Binder variants against a Streptomyces DNA primase/polymerase domain protein

The target is the DNA primase/polymerase bifunctional N-terminal domain-containing protein from Streptomyces.

Target sequence: MSHNPFTHWLARAATDPHATVHLWDMGCTAPLLTGRRWDVVQVDFALATAAVAELRAQGHHVGPYLMSGTERAMWWLLPLGAGRGFVTEEGVIVYPPGWALLSPPPGKYLRDRVWVLPEEEEGDGQGPRLTSPGSLRAALDAAGRALARKAAAPAR

Starting minibinder: MSERERAKRMFFYVAKIMKKRLDALKEAGKEKKVEGTKETFRDFVRVMKPQLPDDEEVDRVIEDFFK

The predicted pose of the binder on its target:
Amino acid sequence: MSHNPFTHWLARAATDPHATVHLWDMGCTAPLLTGRRWDVVQVDFALATAAVAELRAQGHHVGPYLMSGTERAMWWLLPLGAGRGFVTEEGVIVYPPGWALLSPPPGKYLRDRVWVLPEEEEGDGQGPRLTSPGSLRAALDAAGRALARKAAAPAR
Amino acid sequence: MSERERAKRMFFYVAKIMKKRLDALKEAGKEKKVEGTKETFRDFVRVMKPQLPDDEEVDRVIEDFFK
């Protein structure tokens, strides 16, 4: 009965949090709804991994994100409402409120998905600190420019 | 294919793309971005290692990343 410390915090985004935790205990994925507790931006792997490195290089906080090997993408959790500051474009998909994000149990790899979460919960009952939308936008822009320069450069 | 084998394939794929970026950043002298990439990979290892088979190939990939 020892759950990951973020289990209940994540489950609060579901229509029925208790049923969701039960599904996770049974080894199933469960849908979490966007726009309920946080917003979601999906970013392709190459751009996303570069953006995380940019965030860290600039000393910005990297909040929770979900990874999928099948989709080759990451999903960042952003403060509620922050999705309105993003525009869907190449390699970046903004989820509108009410979409489903299929989630493994936190702390476990399931159906080729895994959460990257902080080791300890920050703040009692408040959940982990989320990624700043302004910082993420800047990091995606910087990462996109870096990838474009690399693709355009002649082979050495 | 088992979940552990799928996890190992994903881990190697991500490690490979991140290693190529890490090496390019080292060559370009972008020290802050080198450290950011290392930190990102450490978080990825922390999350994935318990899901992976306990084998020498996984350990070698991790070791080689930081060389």
């Amino acid at each position: 009965m020892s759950h990951n410390p973020f289990t209940h915090w994540l489950a609060r985004a579901a229509t029925d949090p208790h049923a969701t935790v039960h599904l996770w205990d049974m080894g199933c994925t469960a849908p979490l709804l966007t726009g309920r507790r946080w917003d979601v931006v999906q970013v392709d792997f190459a751009l996303a991994t570069a953006a995380v490195a940019e965030l860290r290089a600039q000393g910005h906080h990297v909040g929770p994100y979900l990874m999928s090997g099948t989709e080759r993408a990451m999903w960042w959790l952003l403060p509620l409402g922050a999705g309105r500051g993003f525009v869907t474009e190449e390699g970046v998909i903004v989820y509108p409120p009410g979409w489903a994000l299929l989630s493994p149990p936190p702390g476990k790899y399931l159906r080729d998905r895994v959460w990257v979460l902080p080791e300890e919960e920050e703040g009692d009952g408040q959940g982990p600190r989320l990624t700043s939308p302004g910082s993420l936008r800047a990091a995606l822009d910087a990462a996109g420019r870096a990838l474009a320069r690399k693709a355009a450069a002649p082979a050495r | 294919m088992s979940e552990r084998e799928r996890a190992k394939r994903m881990f190697f794929y991500v490690a490979k793309i991140m290693k190529k970026r890490l090496d390019a950043l080292k060559e370009a002298g972008k020290e802050k971005k080198v450290e950011g990439t290392k930190e990102t990979f450490r978080d990825f290892v922390r999350v994935m290692k318990p899901q992976l088979p306990d084998d020498e190939e996984v350990d070698r990939v991790i070791e080689d990343f930081f060389k």

All structures here are computer models, and every effect on binding is predicted from them rather than measured.

1. Q51→N. In binder helix 2, Q51 hydrogen-bonds to the backbone of target G107 and Y109 and lies against K108 and Y109. With this replacement, binding is predicted to be about equivalent, so the starting design remains the incumbent. The shorter N51 reaches only target Y109, while binder I17 picks up target F45. The contacts with target G107 and K108 may be dispensable.

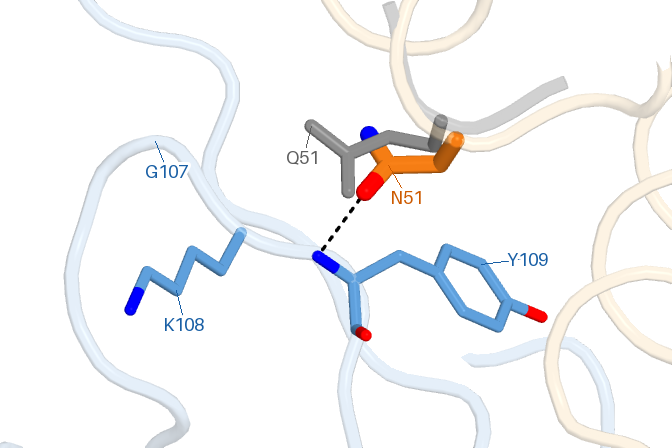
Q51→N beside target G107, K108 and Y109, with the old side chain gray, the new one orange and target residues blue. These views use one predicted model apiece and draw its polar contacts as dashes; the description keeps to bonds found in a majority of the models.

2. D43→T. D43, on binder helix 2, forms a salt bridge with target R56. The binder carrying threonine is predicted to fall far short of the incumbent. It has no reliable modelled placement, but losing the negative charge opposite the arginine is a plausible cause.

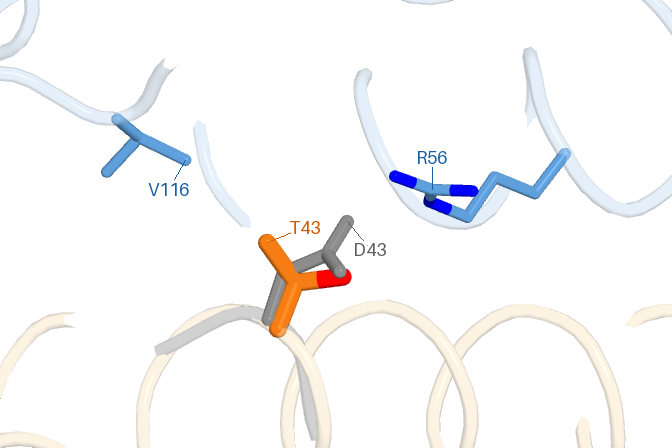
D43→T, overlaid on the incumbent's pose, with target R56 and V116.

3. K32→Y. Binder K32, in helix 2, rests against A57 on a target helix. This variant is expected to bind less tightly than the incumbent. Y32 still touches target A57, but binder E39 loses its salt bridge to target R56, so the cost may be indirect.

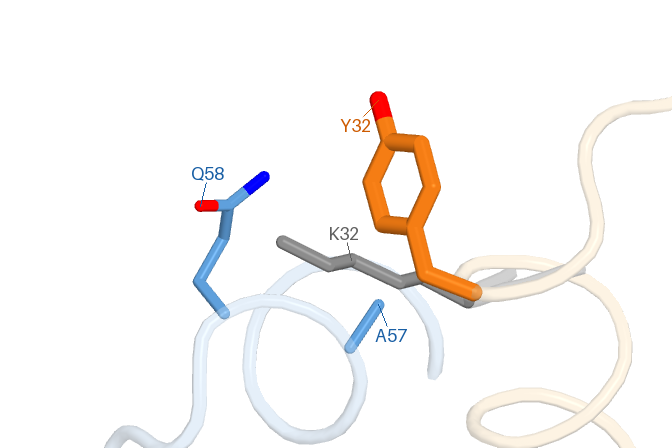
K32→Y near target A57 and Q58.

4. A7→M + R21→E. In binder helix 1, A7 touches target Y109 and R21 touches target A50. Assessed together, the replacements give far weaker predicted binding than the incumbent. M7 stays on target Y109, and E21 forms a salt bridge with target K150. These contacts do not explain the drop, and neither replacement can be singled out.

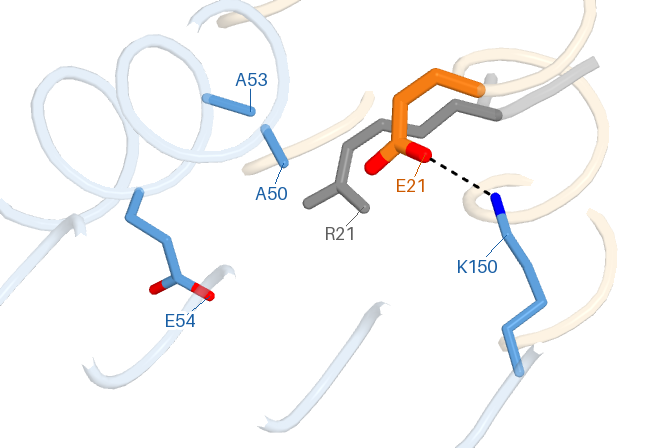
R21→E among target A50, A53, E54 and K150.

5. G36→L. G36, in binder helix 2, only grazes target A53, R56 and A57. With leucine installed, the binder is predicted to be far inferior. No dependable bound structure emerges. Glycine probably lets the binder and target helices approach more closely than a bulky side chain allows.

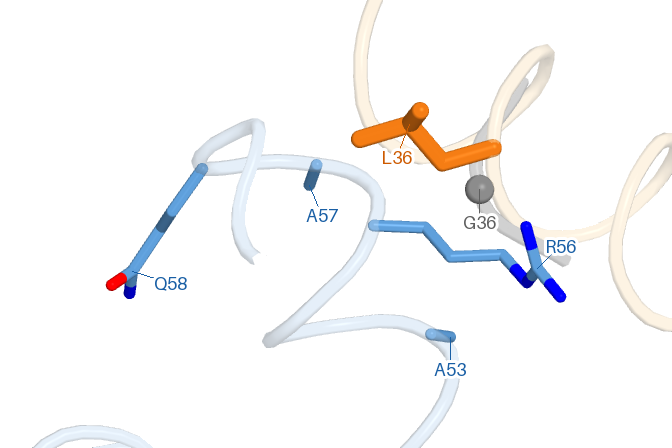
G36→L, superposed on the incumbent's pose, with target A53, R56, A57 and Q58.

6. R46→L. From binder helix 2, R46 reaches a target loop, hydrogen-bonding to the L117 backbone and leaning on E119. The leucine version is computed to underperform the incumbent by a wide margin. Its placement is uncertain, but leucine's shorter side chain cannot donate that hydrogen bond, which may account for the loss.

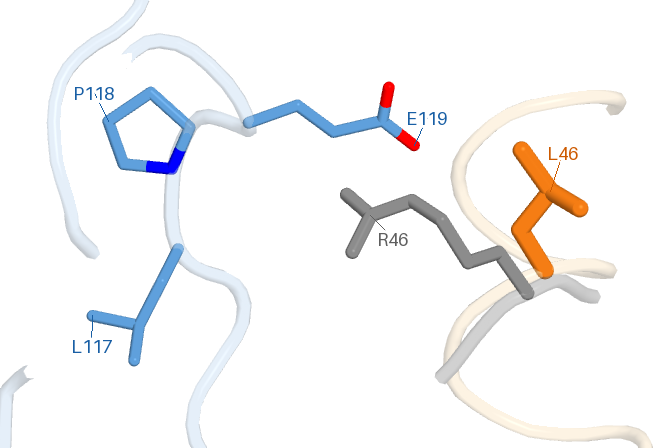
R46→L beside target L117, P118 and E119.

7. D43→V. Binder D43 pairs with the positive charge of target R56. The variant is expected to bind far less tightly than the incumbent, and its contacts cannot be assigned with confidence. Valine and threonine are both uncharged and β-branched, so the missing salt bridge, a poorer fit to the helix, or both could be responsible.

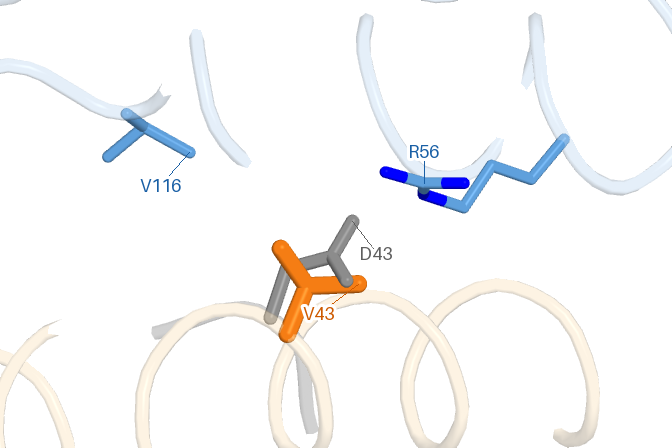
D43→V with target R56 and V116.

8. A7→F + R46→H. Binder A7 sits against target Y109, while binder R46 engages target L117 and E119. On assessment, predicted binding falls far below the incumbent's. The model settles on no convincing complex. Phenylalanine may crowd the tyrosine, or histidine may fall short of the loop, but the effects are not separated.

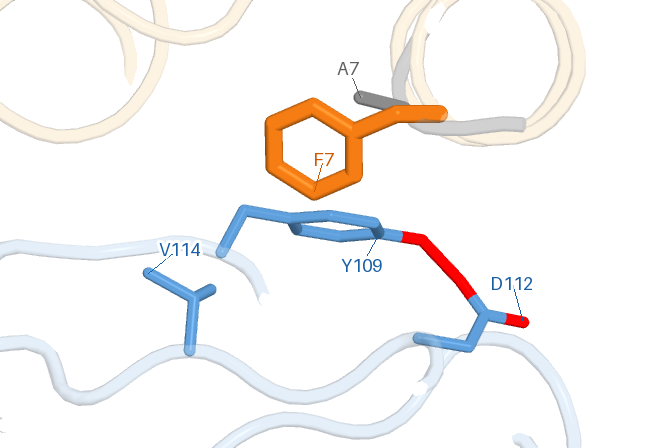
A7→F, laid over the incumbent's pose, with target Y109, D112 and V114.

9. V47→E. V47, in binder helix 2, nestles against V114 and V116 on a target strand. With glutamate in place, the prediction is a much poorer binder. No trustworthy pose results, probably because a charge is costly to bury against these nonpolar side chains.

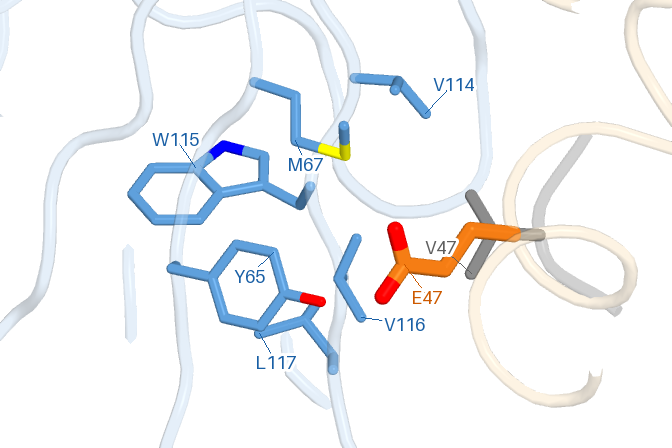
V47→E, overlaid on the incumbent's pose, with target Y65, M67 and V114 through L117.

10. G36→I + T40→I. On binder helix 2, G36 skims target A53, R56 and A57, and T40, a turn along, touches target V52. The binder carrying both isoleucines is predicted to trail the incumbent badly. Its bound geometry is unresolved. Crowding would agree with G36→L, though the share due to position 40 is unknown.

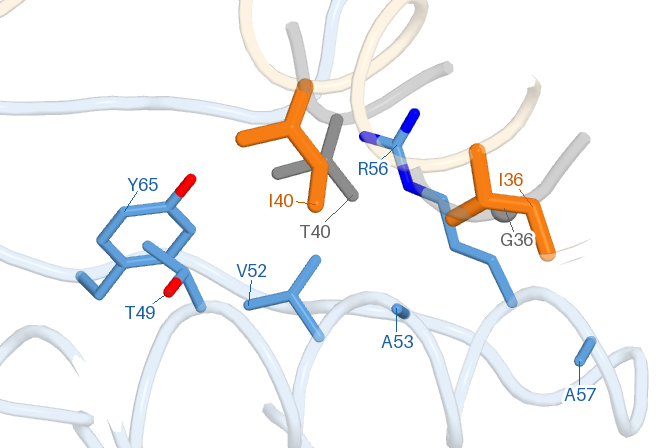
G36→I + T40→I facing target T49, V52, A53, R56 and A57.

11. K33→L. K33, in binder helix 2, lies along target E54 and forms a salt bridge with it. This variant is expected to bind more tightly and becomes the incumbent. L33 gives up the salt bridge but still touches target E54 and adds target A57. Nonpolar packing on this helix may be worth more than the ion pair. Binder I17 also meets target F45, although that contact appears with Q51→N without a net gain.

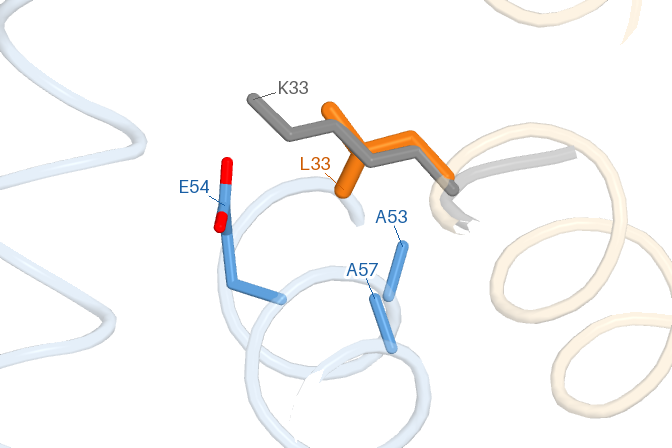
K33→L against target A53, E54 and A57.

12. A7→L. In the incumbent, now carrying L33, A7 contacts target Y109. With leucine installed, the binder is predicted to be about equivalent, and A7 is kept. L7 rests on target Y109 and adds a backbone hydrogen bond to it. Binder E3 trades target L110 for Y109, and binder F44 gains target T49 and Y65, but binder M10 and V14 lose target M67. The gains and losses appear to cancel.

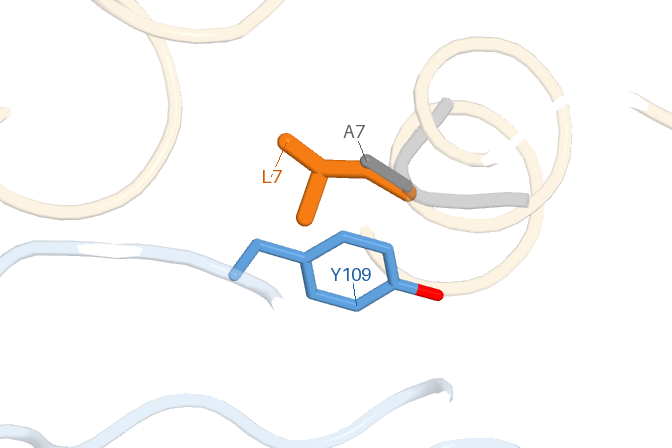
A7→L next to target Y109.

13. T40→K + Q51→E. Binder T40 touches target V52 and hydrogen-bonds to target R56, while binder Q51 holds the target loop from G107 to Y109. The binder carrying both is computed to underperform the incumbent severely. It cannot be placed reliably. Lysine might be crowded or repelled by target R56, and glutamate lacks glutamine's hydrogen-bond donor, so either could contribute.

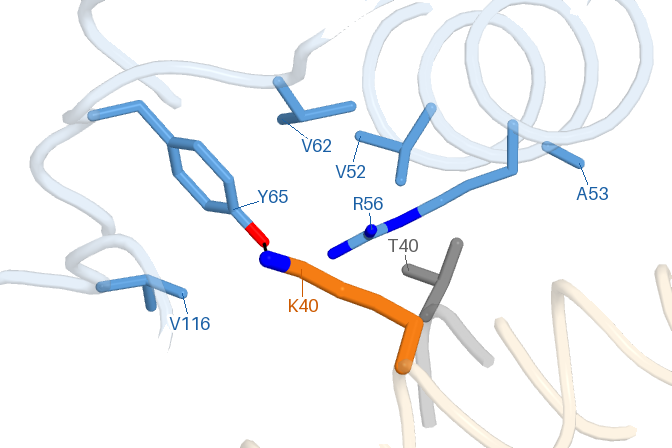
T40→K among target V52, A53, R56, Y65 and V116.

14. E3→V + A7→Y. Near the start of binder helix 1, E3 touches target L110 and hydrogen-bonds to the target R111 backbone, and binder A7 meets target Y109. The variant is expected to bind far more weakly than the incumbent. Its pose is too uncertain to interpret. A lost hydrogen bond and an oversized ring at position 7 are both possible causes.

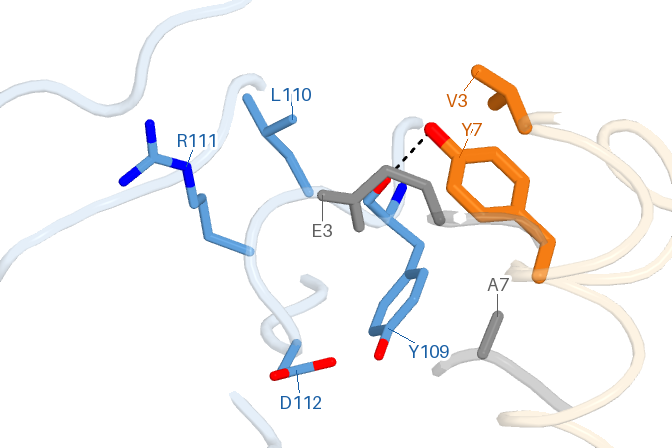
E3→V + A7→Y along target Y109, L110, R111 and D112.

15. A7→Q. The methyl group of binder A7 lies on target Y109. Assessed alone, this replacement is predicted to perform far below the incumbent. Q7 keeps that contact and binder R6 gains a salt bridge to target D112, but binder E3 loses target L110 and R111, and binder Y13 loses target F45. Since leucine is tolerated, glutamine's polarity and these wider shifts are likelier causes than size alone.

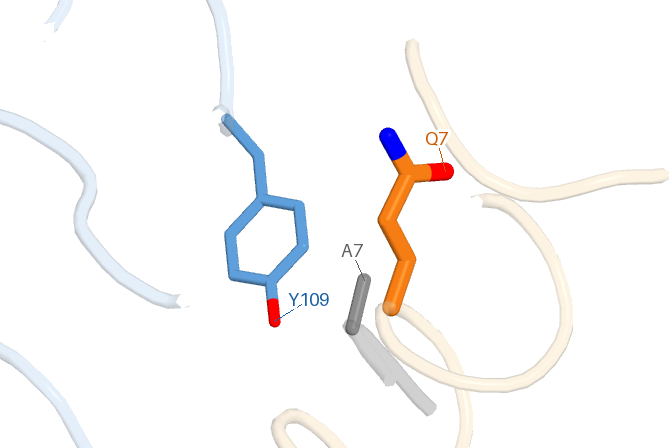
A7→Q beside target Y109.

16. M48→V. M48, in binder helix 2, spans target Y109 and V114. With valine there, the binder is predicted to be greatly inferior. V48 only brushes target V114, while binder V14 loses target M67 and binder M18 loses target T49. The short, branched side chain seems unable to fill the space methionine occupies.

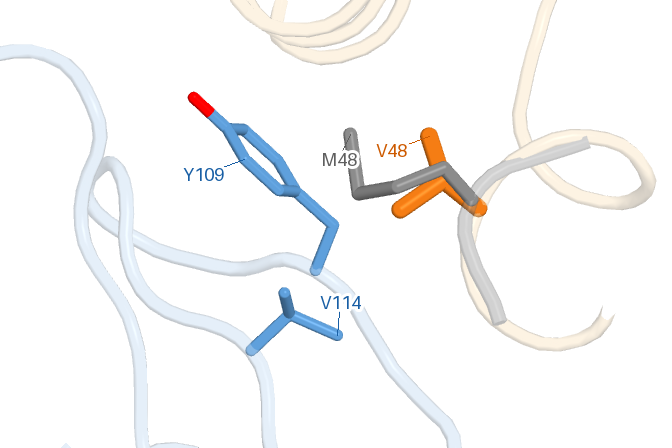
M48→V with target Y109 and V114.

17. Y13→W + V14→A. In binder helix 1, Y13 contacts target F45 and R72, and its neighbor V14 contacts target F45 and M67. The binder carrying this pair is predicted to outperform the incumbent and takes its place. W13 keeps the tyrosine's partners and adds target G69, while A14 retains only target F45. Binder R6 gains target Y109 and binder M10 gains target D112, as binder E3 leaves target L110. The larger ring may cover more surface while alanine makes room, but neither replacement is tested alone.

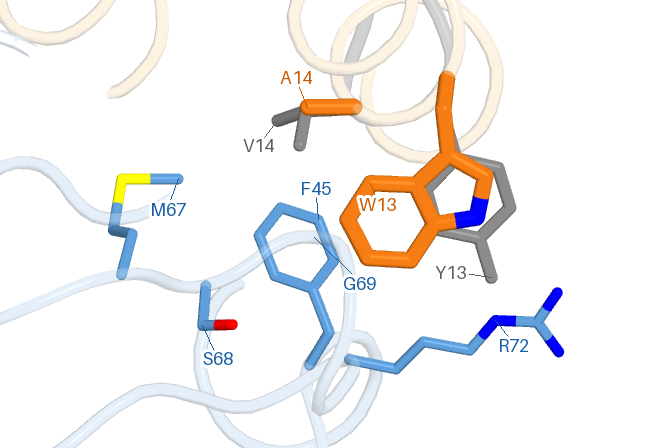
Y13→W + V14→A with target F45, M67, S68, G69 and R72.

The best design overall carries Y13→W + V14→A + K33→L. It is predicted to bind far better than the starting design, and its interface is modelled with confidence.

Final sequence: MSERERAKRMFFWAAKIMKKRLDALKEAGKEKLVEGTKETFRDFVRVMKPQLPDDEEVDRVIEDFFK

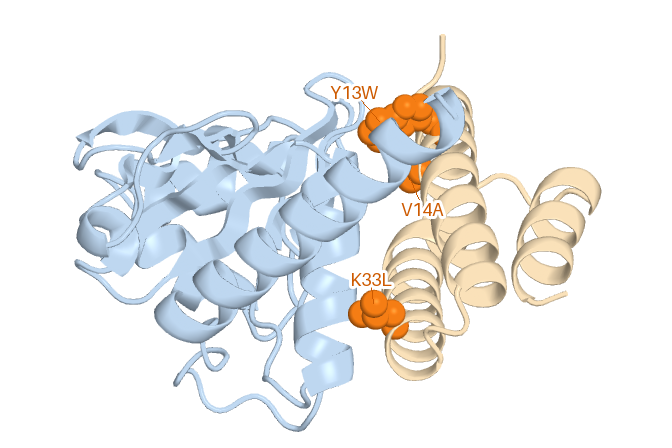
The whole final complex, with the target pale blue, the binder pale orange and the changed side chains W13, A14 and L33 as orange spheres.

Against this target, the predictions favor nonpolar packing flanked by specific polar contacts. On binder helix 2, they favor a hydrophobic V47 on target V114 and V116, a long M48 reaching target Y109 and V114, and leucine over lysine at position 33, against target A53, E54 and A57. On binder helix 1, they favor a large aromatic at 13 together with a small residue at 14, over target F45, and alanine or leucine at 7, against target Y109. Binder M10 and F44 also contact target M67, but neither is varied.

The favored polar residues are an acidic D43 opposite target R56, a long hydrogen-bond donor such as R46 for the target L117 backbone, and an amide at binder position 51 for the target Y109 backbone. On the binder, the predictions argue against bulk at 36, negative charge at 47, valine at 48, glutamine at 7 and tyrosine at 32. Aromatics at 7 and larger residues at 40 also look unfavorable, though only in combination with other replacements. A new salt bridge is not enough by itself to improve predicted binding.